# Fitting a nanobody to a mixed polar and nonpolar surface

A surface that mixes charges, exposed backbone and hydrophobic side chains poses a chemical problem. A binder gains by covering the nonpolar patches, but must compensate each polar group that it takes out of water. Our target, a segment of the collagen XXI alpha-1 chain (UniProt Q96P44), presents such a surface across its strands and loops.

Target sequence: GFDILLGLDVNKKVKKRIQLSPKKIKGYEVTSKVDLSELTSNVFPEGLPPSYVFVSTQRFKVKKIWDLWRILTIDGRPQIAVTLNGVDKILLFTTTSVINGSQVVTFANPQVKTLFDEGWHQIRLLVTEQDVTLYIDDQQIENKPLHPVLGILINGQTQIGKYSGKEETVQFDVQKLRIYCDP

Starting nanobody: EVQLVESGGGVVQPGGSLRLSCAASGFTFSRYALYWYRQAAGIERELIASIYSGGSTNYVDSVKGRFTISRDNSENTMYLQMNSLRAEDTGLYYCARVEYDYVWGSYEYFDYWGQGTLVTVSS

Predicted structure:
Amino acid sequence: GFDILLGLDVNKKVKKRIQLSPKKIKGYEVTSKVDLSELTSNVFPEGLPPSYVFVSTQRFKVKKIWDLWRILTIDGRPQIAVTLNGVDKILLFTTTSVINGSQVVTFANPQVKTLFDEGWHQIRLLVTEQDVTLYIDDQQIENKPLHPVLGILINGQTQIGKYSGKEETVQFDVQKLRIYCDP
Amino acid sequence: EVQLVESGGGVVQPGGSLRLSCAASGFTFSRYALYWYRQAAGIERELIASIYSGGSTNYVDSVKGRFTISRDNSENTMYLQMNSLRAEDTGLYYCARVEYDYVWGSYEYFDYWGQGTLVTVSS
Repeated sequence: GFDILLGLDVNKKVKKRIQLSPKKIKGYEVTSKVDLSELTSNVFPEGLPPSYVFVSTQRFKVKKIWDLWRILTIDGRPQIAVTLNGVDKILLFTTTSVINGSQVVTFANPQVKTLFDEGWHQIRLLVTEQDVTLYIDDQQIENKPLHPVLGILINGQTQIGKYSGKEETVQFDVQKLRIYCDP
Repeated sequence: EVQLVESGGGVVQPGGSLRLSCAASGFTFSRYALYWYRQAAGIERELIASIYSGGSTNYVDSVKGRFTISRDNSENTMYLQMNSLRAEDTGLYYCARVEYDYVWGSYEYFDYWGQGTLVTVSS
């Protein structure tokens, strides 16, 4: 698997830590002054397989539209993105597509609104060749079909915590952000 | 209003150097990635280099090692240092700010371009 927090040197770039419970797990308090970006070739040198699991644990107060995680082309367009739309309180998943280069899956089930309650939540996206399934806090929320995917181009940037379409860092807290390639 | 103004183009011999500038106004410069494109006669514009707000850069293979992109956020200016110039580098050089947003389940892209500055590499 891939630890995206490690891949973007979050432990070196983010100084503030959060004790999540008496027992364990330090989180990171990400401020707007931190740039959490890295060359995709350094984070995913062999790209991503068509099937994988994305897992993140975060809390945030942001009311705008932002990308928790994104992989951009060299010209700055999203190939993969997990987007939190704070305006409509929905989750969007972007991936590659043999049809038109990319596709966007919208998760608008009312249970998705829970992500926006300013509390800690785990997001899990199970991505297969045929579909994507959203889990929030270990509850399956929704399964949606995917068109066949392409591999990713690794000549651009991988980033976390950015306002959609912008390079401005979102203020949020994160403890986990990982990819598992053996679902 | 977003404005991008290129300067520094000119005529240079093969093997020579030029430094292009892109002066930006109408937006918070430090919040955006910026791009250099070029266009030779009769072909589509091509991306040549990108620079992100944190200073990370990407280059297409044809310019790696010869061109250096940089930015000065205090002066709202992006630069392209071009060394070891070749005849095939001749063209109109544009700076760009590319932006996207989600609209109705899809991306909407906003491209902002300068007017271009002409680079001619000839003996």

All structures and binding outcomes here are computed predictions, and none comes from an assay. In each round, a script mutates the best design so far, called the template. Numbering runs sequentially along each chain, without an antibody scheme, and residues belong to the binder unless identified as the target's.

## Round 1: p.Tyr32Glu/p.Tyr107Phe

With p.Tyr32Glu/p.Tyr107Phe, predicted affinity worsens. The pair replaces a ring in the binding loop CDR1 with an acid and removes a hydroxyl from CDR3. Neither this variant nor the starting nanobody is placed reliably on the target, so contacts cannot explain the difference. The starting sequence remains the template.

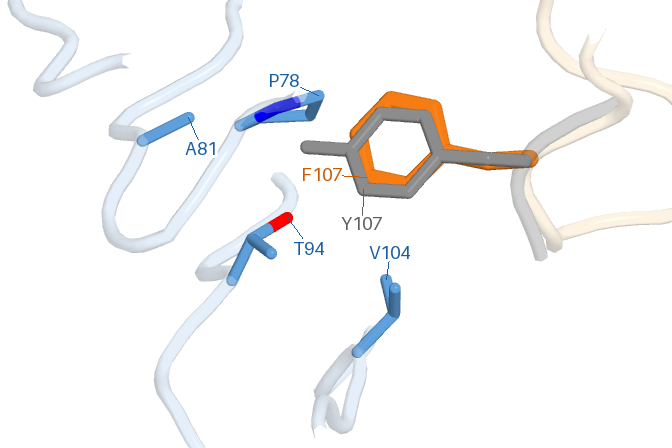
The p.Tyr107Phe site, with the old side chain in gray, the new one in orange, and target Pro78, Ala81, Thr94 and Val104 in blue. Here and below, any dashes link polar atoms that lie close in one sampled model; the description keeps to bonds found in a majority of the models.

## Round 2: p.Arg31Asp/p.Val98Ile

Grafting p.Arg31Asp/p.Val98Ile onto the template improves its predicted grip. A defined binding mode emerges, in which Asp31 in CDR1 forms a backbone-to-backbone hydrogen bond with target Glu167. Ile98 in CDR3 only grazes target Asp75 and Arg77.

Charge complementarity is no obvious explanation, since the backbone bond needs no acid and Asp31 lies near the similarly charged target Glu168. We cannot divide the credit, and both mutations carry forward.

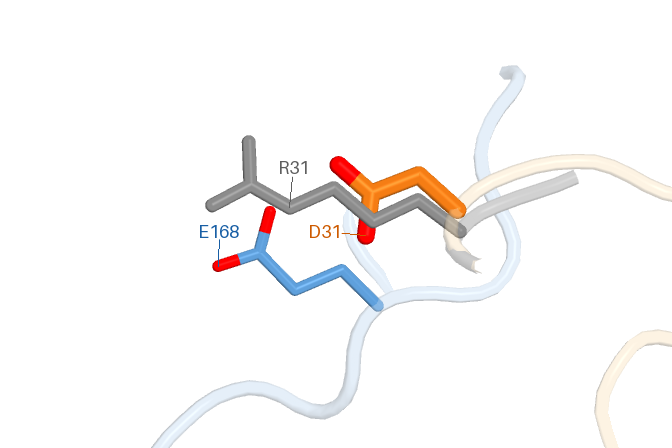
The p.Arg31Asp site with target Glu168.

## Round 3: p.Ser56Gln/p.Tyr100Ala

In the presence of p.Ser56Gln/p.Tyr100Ala, modelled binding is probably diminished. In CDR2, Ser56 merely brushes target Gln157, whereas Gln56 hydrogen-bonds to it and to the backbone of target Ser37.

In CDR3, Tyr100 hydrogen-bonds to target Asp67 and Arg70 while resting against target Pro78 and Gly165. Alanine keeps only faint contact with target Ser164 and Gly165. Losing a side chain that serves both polar and nonpolar partners may outweigh the CDR2 gains, although neither mutation is tested alone. The template stays.

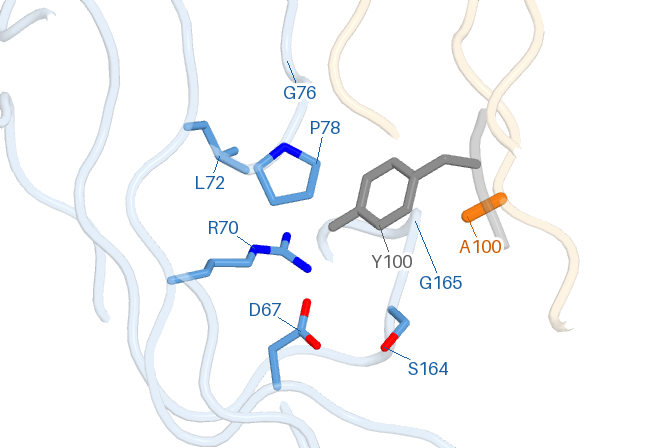
The p.Tyr100Ala site with target Asp67, Arg70, Pro78 and Gly165.

## Round 4: p.Ile98Val/p.Tyr102Phe

When you put p.Ile98Val/p.Tyr102Phe into the binder, predicted affinity rises slightly. Val98, like isoleucine, makes only glancing contact. Phe102 in CDR3 covers target Leu92 and Val104 as tyrosine does, so this hydrophobic contact needs no hydroxyl. Elsewhere, Tyr35 settles against target Gly76 and Asn58 against target Gly156, suggesting a small adjustment in fit. Both mutations enter the template.

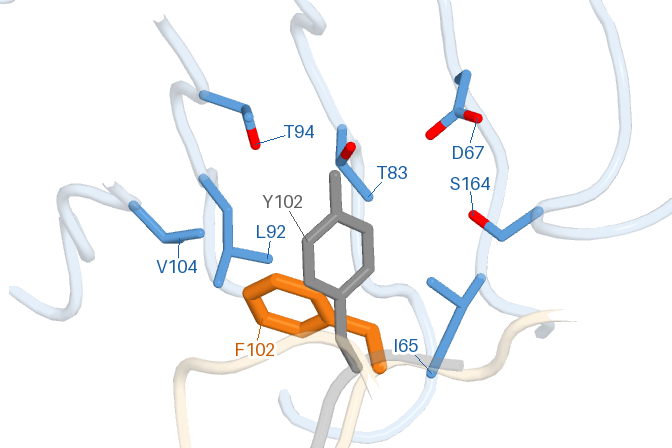
The p.Tyr102Phe site with target Ile65, Asp67, Thr83, Leu92 and Val104.

## Round 5: p.Ser50Thr/p.Phe102Tyr

After p.Ser50Thr/p.Phe102Tyr, the modelled interface is slightly less stable. Thr50 in CDR2 preserves serine's hydrogen bond to the backbone of target Ile74, with no new contact from its extra methyl. Tyr102 keeps target Leu92 but loses target Val104. The packing gained in round 4 disappears, as does the hydrogen bond from Asn58 to target Gln157. These small losses may add up, and neither mutation is kept.

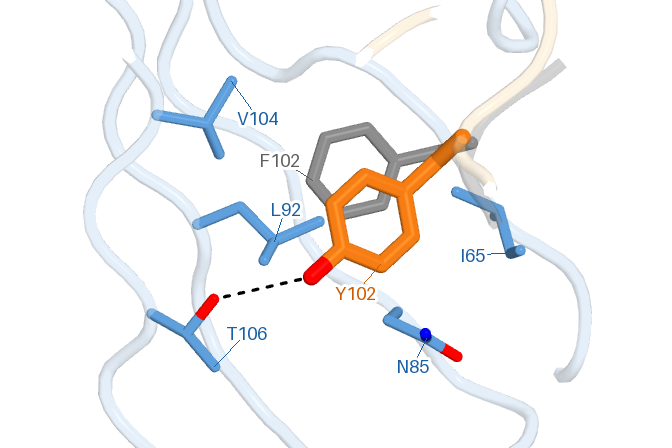
The p.Phe102Tyr site with target Ile65, Asn85, Leu92 and Val104.

## Round 6: p.Val98Thr/p.Phe102Tyr

In the p.Val98Thr/p.Phe102Tyr variant, predicted recognition of the target is better. Threonine resembles valine in shape but carries a hydroxyl, and position 98 now hydrogen-bonds to the backbone of target Asp75. The ring at 102 shifts from target Leu92 and Val104 to target Ile65 and Leu92.

Both mutations carry forward. The new template differs from that of round 2 only at position 98, so in this background the predictions prefer threonine to isoleucine.

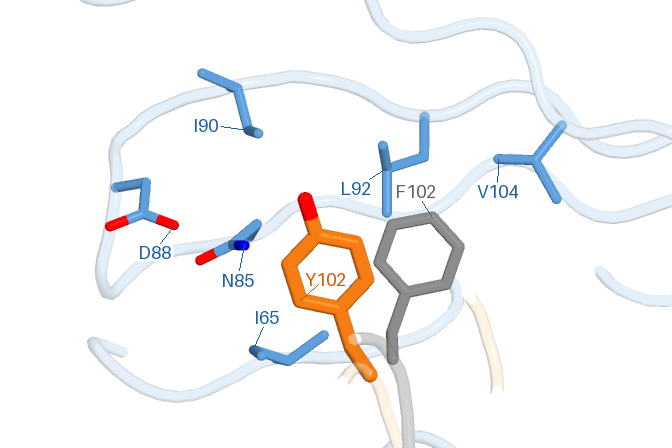
The p.Phe102Tyr site with target Ile65, Ile90, Leu92 and Val104.

## Round 7: p.Thr98Val/p.Trp104Gly/p.Gly105Ser

With p.Thr98Val/p.Trp104Gly/p.Gly105Ser, computed affinity is roughly maintained. Val98 gives up the bond to target Asp75. Neither tryptophan nor glycine at 104 has a lasting partner, and position 105 only skims the surface in either form. New hydrogen bonds, from Tyr100 to the backbone of target Gly165 and from Tyr102 to target Thr83, may offset the loss. The template is unchanged.

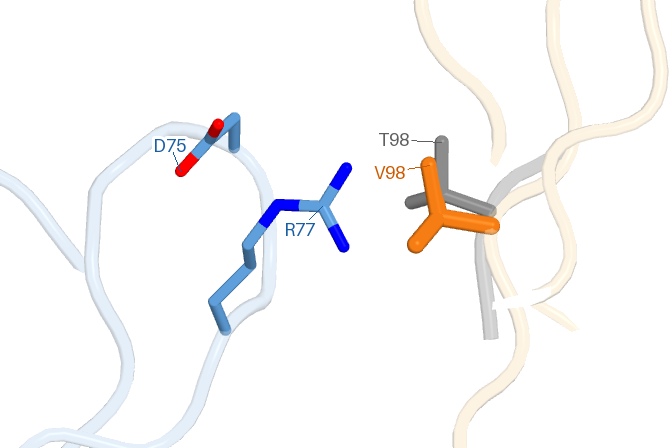
The p.Thr98Val site with target Asp75 and Arg77.

## Round 8: p.Thr98Val/p.Tyr102Trp/p.Trp104Ser

Grafting p.Thr98Val/p.Tyr102Trp/p.Trp104Ser onto the template slightly loosens its predicted grip. The larger ring at 102 reaches target Val104 as well as target Ile65 and Leu92, while position 104 stays disengaged. Val98 again lacks threonine's hydrogen bond. Broader hydrophobic coverage apparently does not repay the other changes, and the template stays.

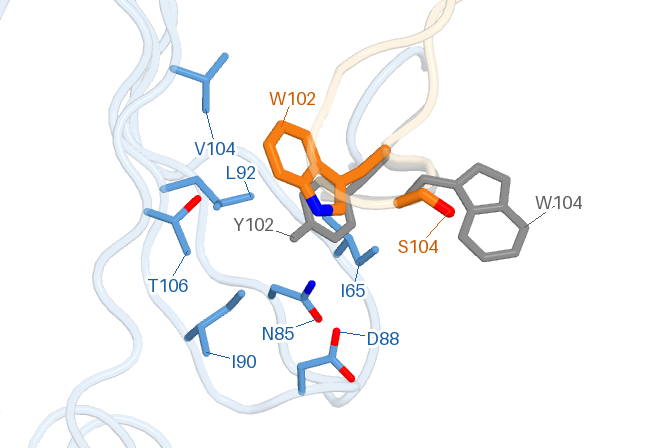
The p.Tyr102Trp/p.Trp104Ser sites with target Ile65, Leu92, Val104 and Thr106.

## Round 9: p.Ala33Gln/p.Thr98Val

In the presence of p.Ala33Gln/p.Thr98Val, predicted binding appears greatly diminished. In the template, Ala33 in CDR1 sits against target Glu167, but the variant has no reliable binding mode to inspect. Because other designs dock with Val98, suspicion falls on glutamine, which may be too large for the space that alanine occupies. Both mutations are discarded.

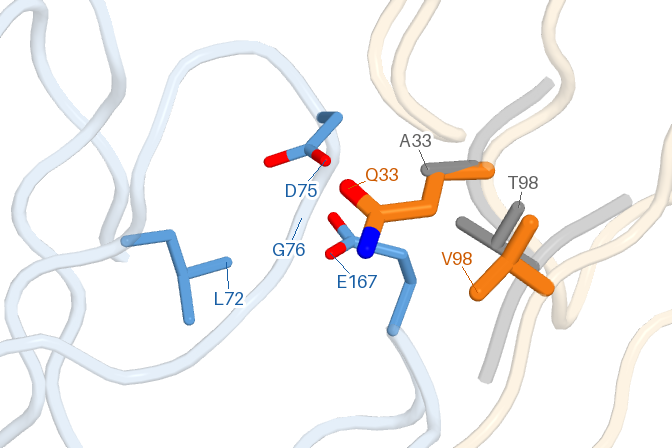
The p.Ala33Gln/p.Thr98Val sites with target Leu72, Asp75, Gly76 and Glu167.

## Round 10: p.Glu108Lys

When you put p.Glu108Lys into the binder, predicted affinity holds about level. Neither side chain at this CDR3 position engages the target consistently, which may explain why charge reversal is tolerated. Elsewhere, Tyr100 gains a hydrogen bond to the backbone of target Gly165, Tyr102 bonds to target Asp67 and Thr83, and Tyr107 leaves target Val104. Extra hydrogen bonds therefore need not improve a design. The template keeps Glu108.

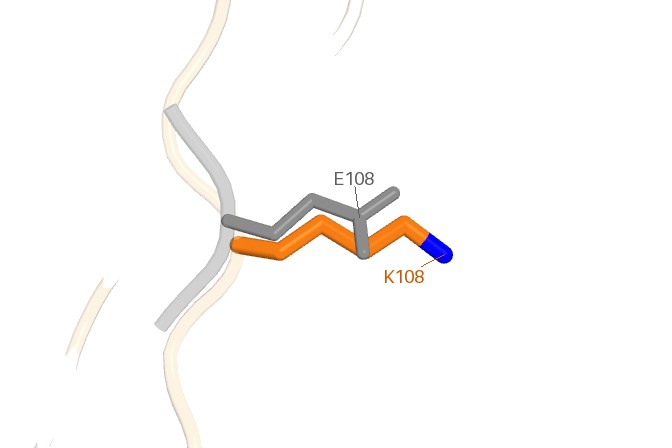
The p.Glu108Lys site, with no target residue near enough to be drawn.

## Round 11: p.Ser56Arg/p.Thr98Val

After p.Ser56Arg/p.Thr98Val, the interface is expected to be less stable. Arg56 reaches farther than serine, lying against target Gln157 and forming a salt bridge with target Glu38, but it also approaches the positive target Lys13. Hydrogen bonds from position 98 to target Asp75 and from Asn58 to target Gln157 are lost. Repulsion and lost bonds may together outweigh the salt bridge. The template stays.

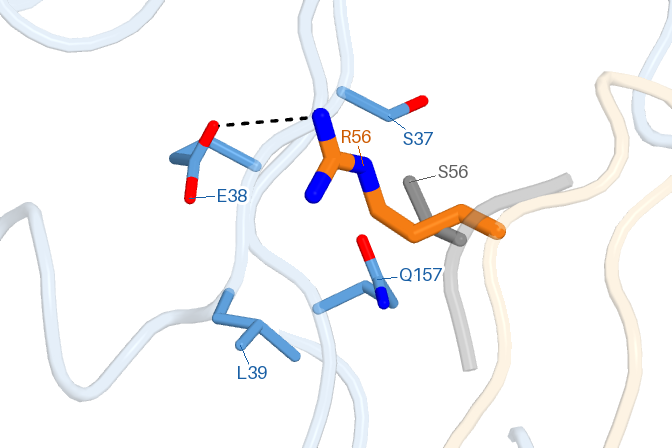
The p.Ser56Arg site with target Ser37, Glu38, Leu39 and Gln157.

## Round 12: p.Tyr109Thr

In the p.Tyr109Thr variant, predicted recognition is far better. Tyr109 in CDR3 leans on target Arg77 and Pro78, whereas threonine touches only the arginine. Tyr100 gains a hydrogen bond to the backbone of target Gly165, and Tyr102 bonds to target Asp67 and Thr83. Meanwhile, Asp111 loses its salt bridge with target Arg77, and Tyr107 leaves target Val104.

This single mutation earns the credit and joins the template. A smaller side chain may let CDR3 seat more comfortably. However, the same hydrogen bonds appear without benefit in round 10, so contacts alone do not explain the large gain.

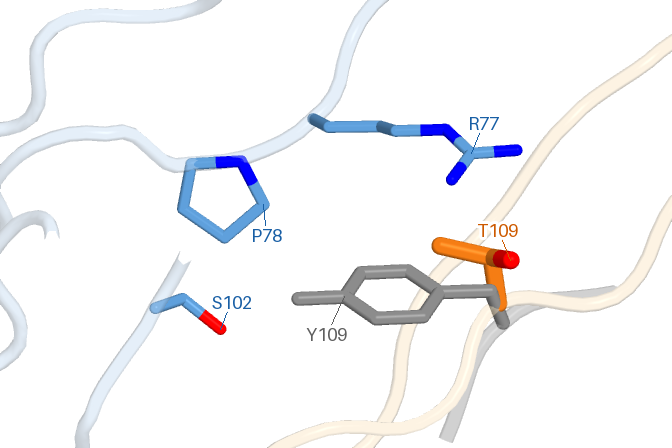
The p.Tyr109Thr site with target Arg77, Pro78 and Ser102.

## Round 13: p.Thr98Val/p.Trp104Ser/p.Thr109Trp

With p.Thr98Val/p.Trp104Ser/p.Thr109Trp, predicted affinity worsens. In the current template, Thr98 only brushes the target, much as valine does, while Trp104 now rests on target Thr106, a contact that serine loses. Trp109 covers target Gly76 and Arg77.

Tyr102 trades its hydrogen bond with target Asp67 for one with target Thr94, and Ser50 and Tyr100 lose their bonds to target backbone. Renewed bulk at 109 is a plausible cause, consistent with round 12, but it is not isolated here. The template stays.

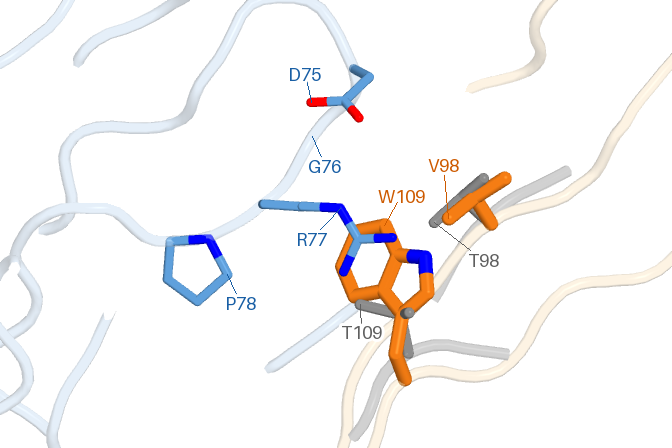
The p.Thr98Val/p.Thr109Trp sites with target Asp75, Gly76, Arg77 and Pro78.

## Round 14: p.Ala33Arg

Grafting p.Ala33Arg onto the template greatly loosens its predicted grip. Where alanine simply touches target Glu167, arginine adds a salt bridge to it, contacts target Leu72 and hydrogen-bonds to the backbone of target Gly76. Yet it also brings positive charge near target Arg70. Tyr32 loses target Lys166, Ser50 loses target Ile74, and Tyr107 loses target Thr94.

Since the variant with neutral glutamine also fares badly, crowding is the likelier shared cause, perhaps aggravated here by repulsion. Ala33 is retained.

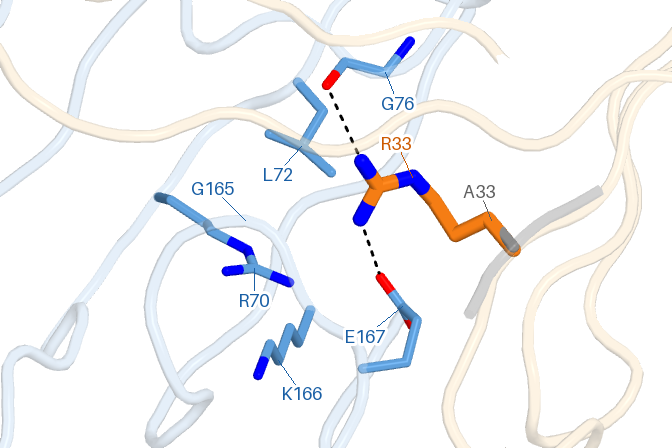
The p.Ala33Arg site with target Arg70, Leu72, Gly76 and Glu167.

## What this target wants from a binder

The best design comes from round 12 and differs from the start by p.Arg31Asp/p.Val98Thr/p.Tyr109Thr. It is predicted to bind far better than the starting nanobody, with moderate confidence in its interface.

Final sequence: EVQLVESGGGVVQPGGSLRLSCAASGFTFSDYALYWYRQAAGIERELIASIYSGGSTNYVDSVKGRFTISRDNSENTMYLQMNSLRAEDTGLYYCARTEYDYVWGSYETFDYWGQGTLVTVSS

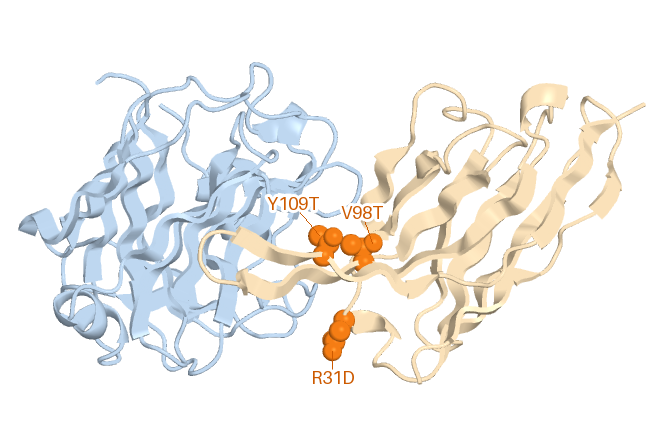
The whole final complex, with the target in pale blue, the binder in pale orange and the side chains that differ from the start as orange spheres.

The predictions favor a CDR3 whose aromatic residues combine packing with hydrogen bonding. Tyr100 engages target Asp67, Arg70 and Gly165, and Tyr107 lies against target Arg77, Pro78 and Thr94. Tyr102 covers target Leu92 and Val104 while bonding to target Asp67 and Thr83, although phenylalanine also serves there in an earlier template.

Around these rings, the predictions favor small side chains, most clearly threonine at 109 and alanine at 33. Threonine is preferred to isoleucine at 98, though its hydrogen bond does not persist. The target's loop backbone supplies further anchors, with Ser50 bonding to target Ile74 and the backbone of Asp31 to target Glu167.

They argue against bulk at 33 or 109, and probably against removing the ring at 100. A new salt bridge also deserves caution when it brings a like charge close or displaces contacts elsewhere.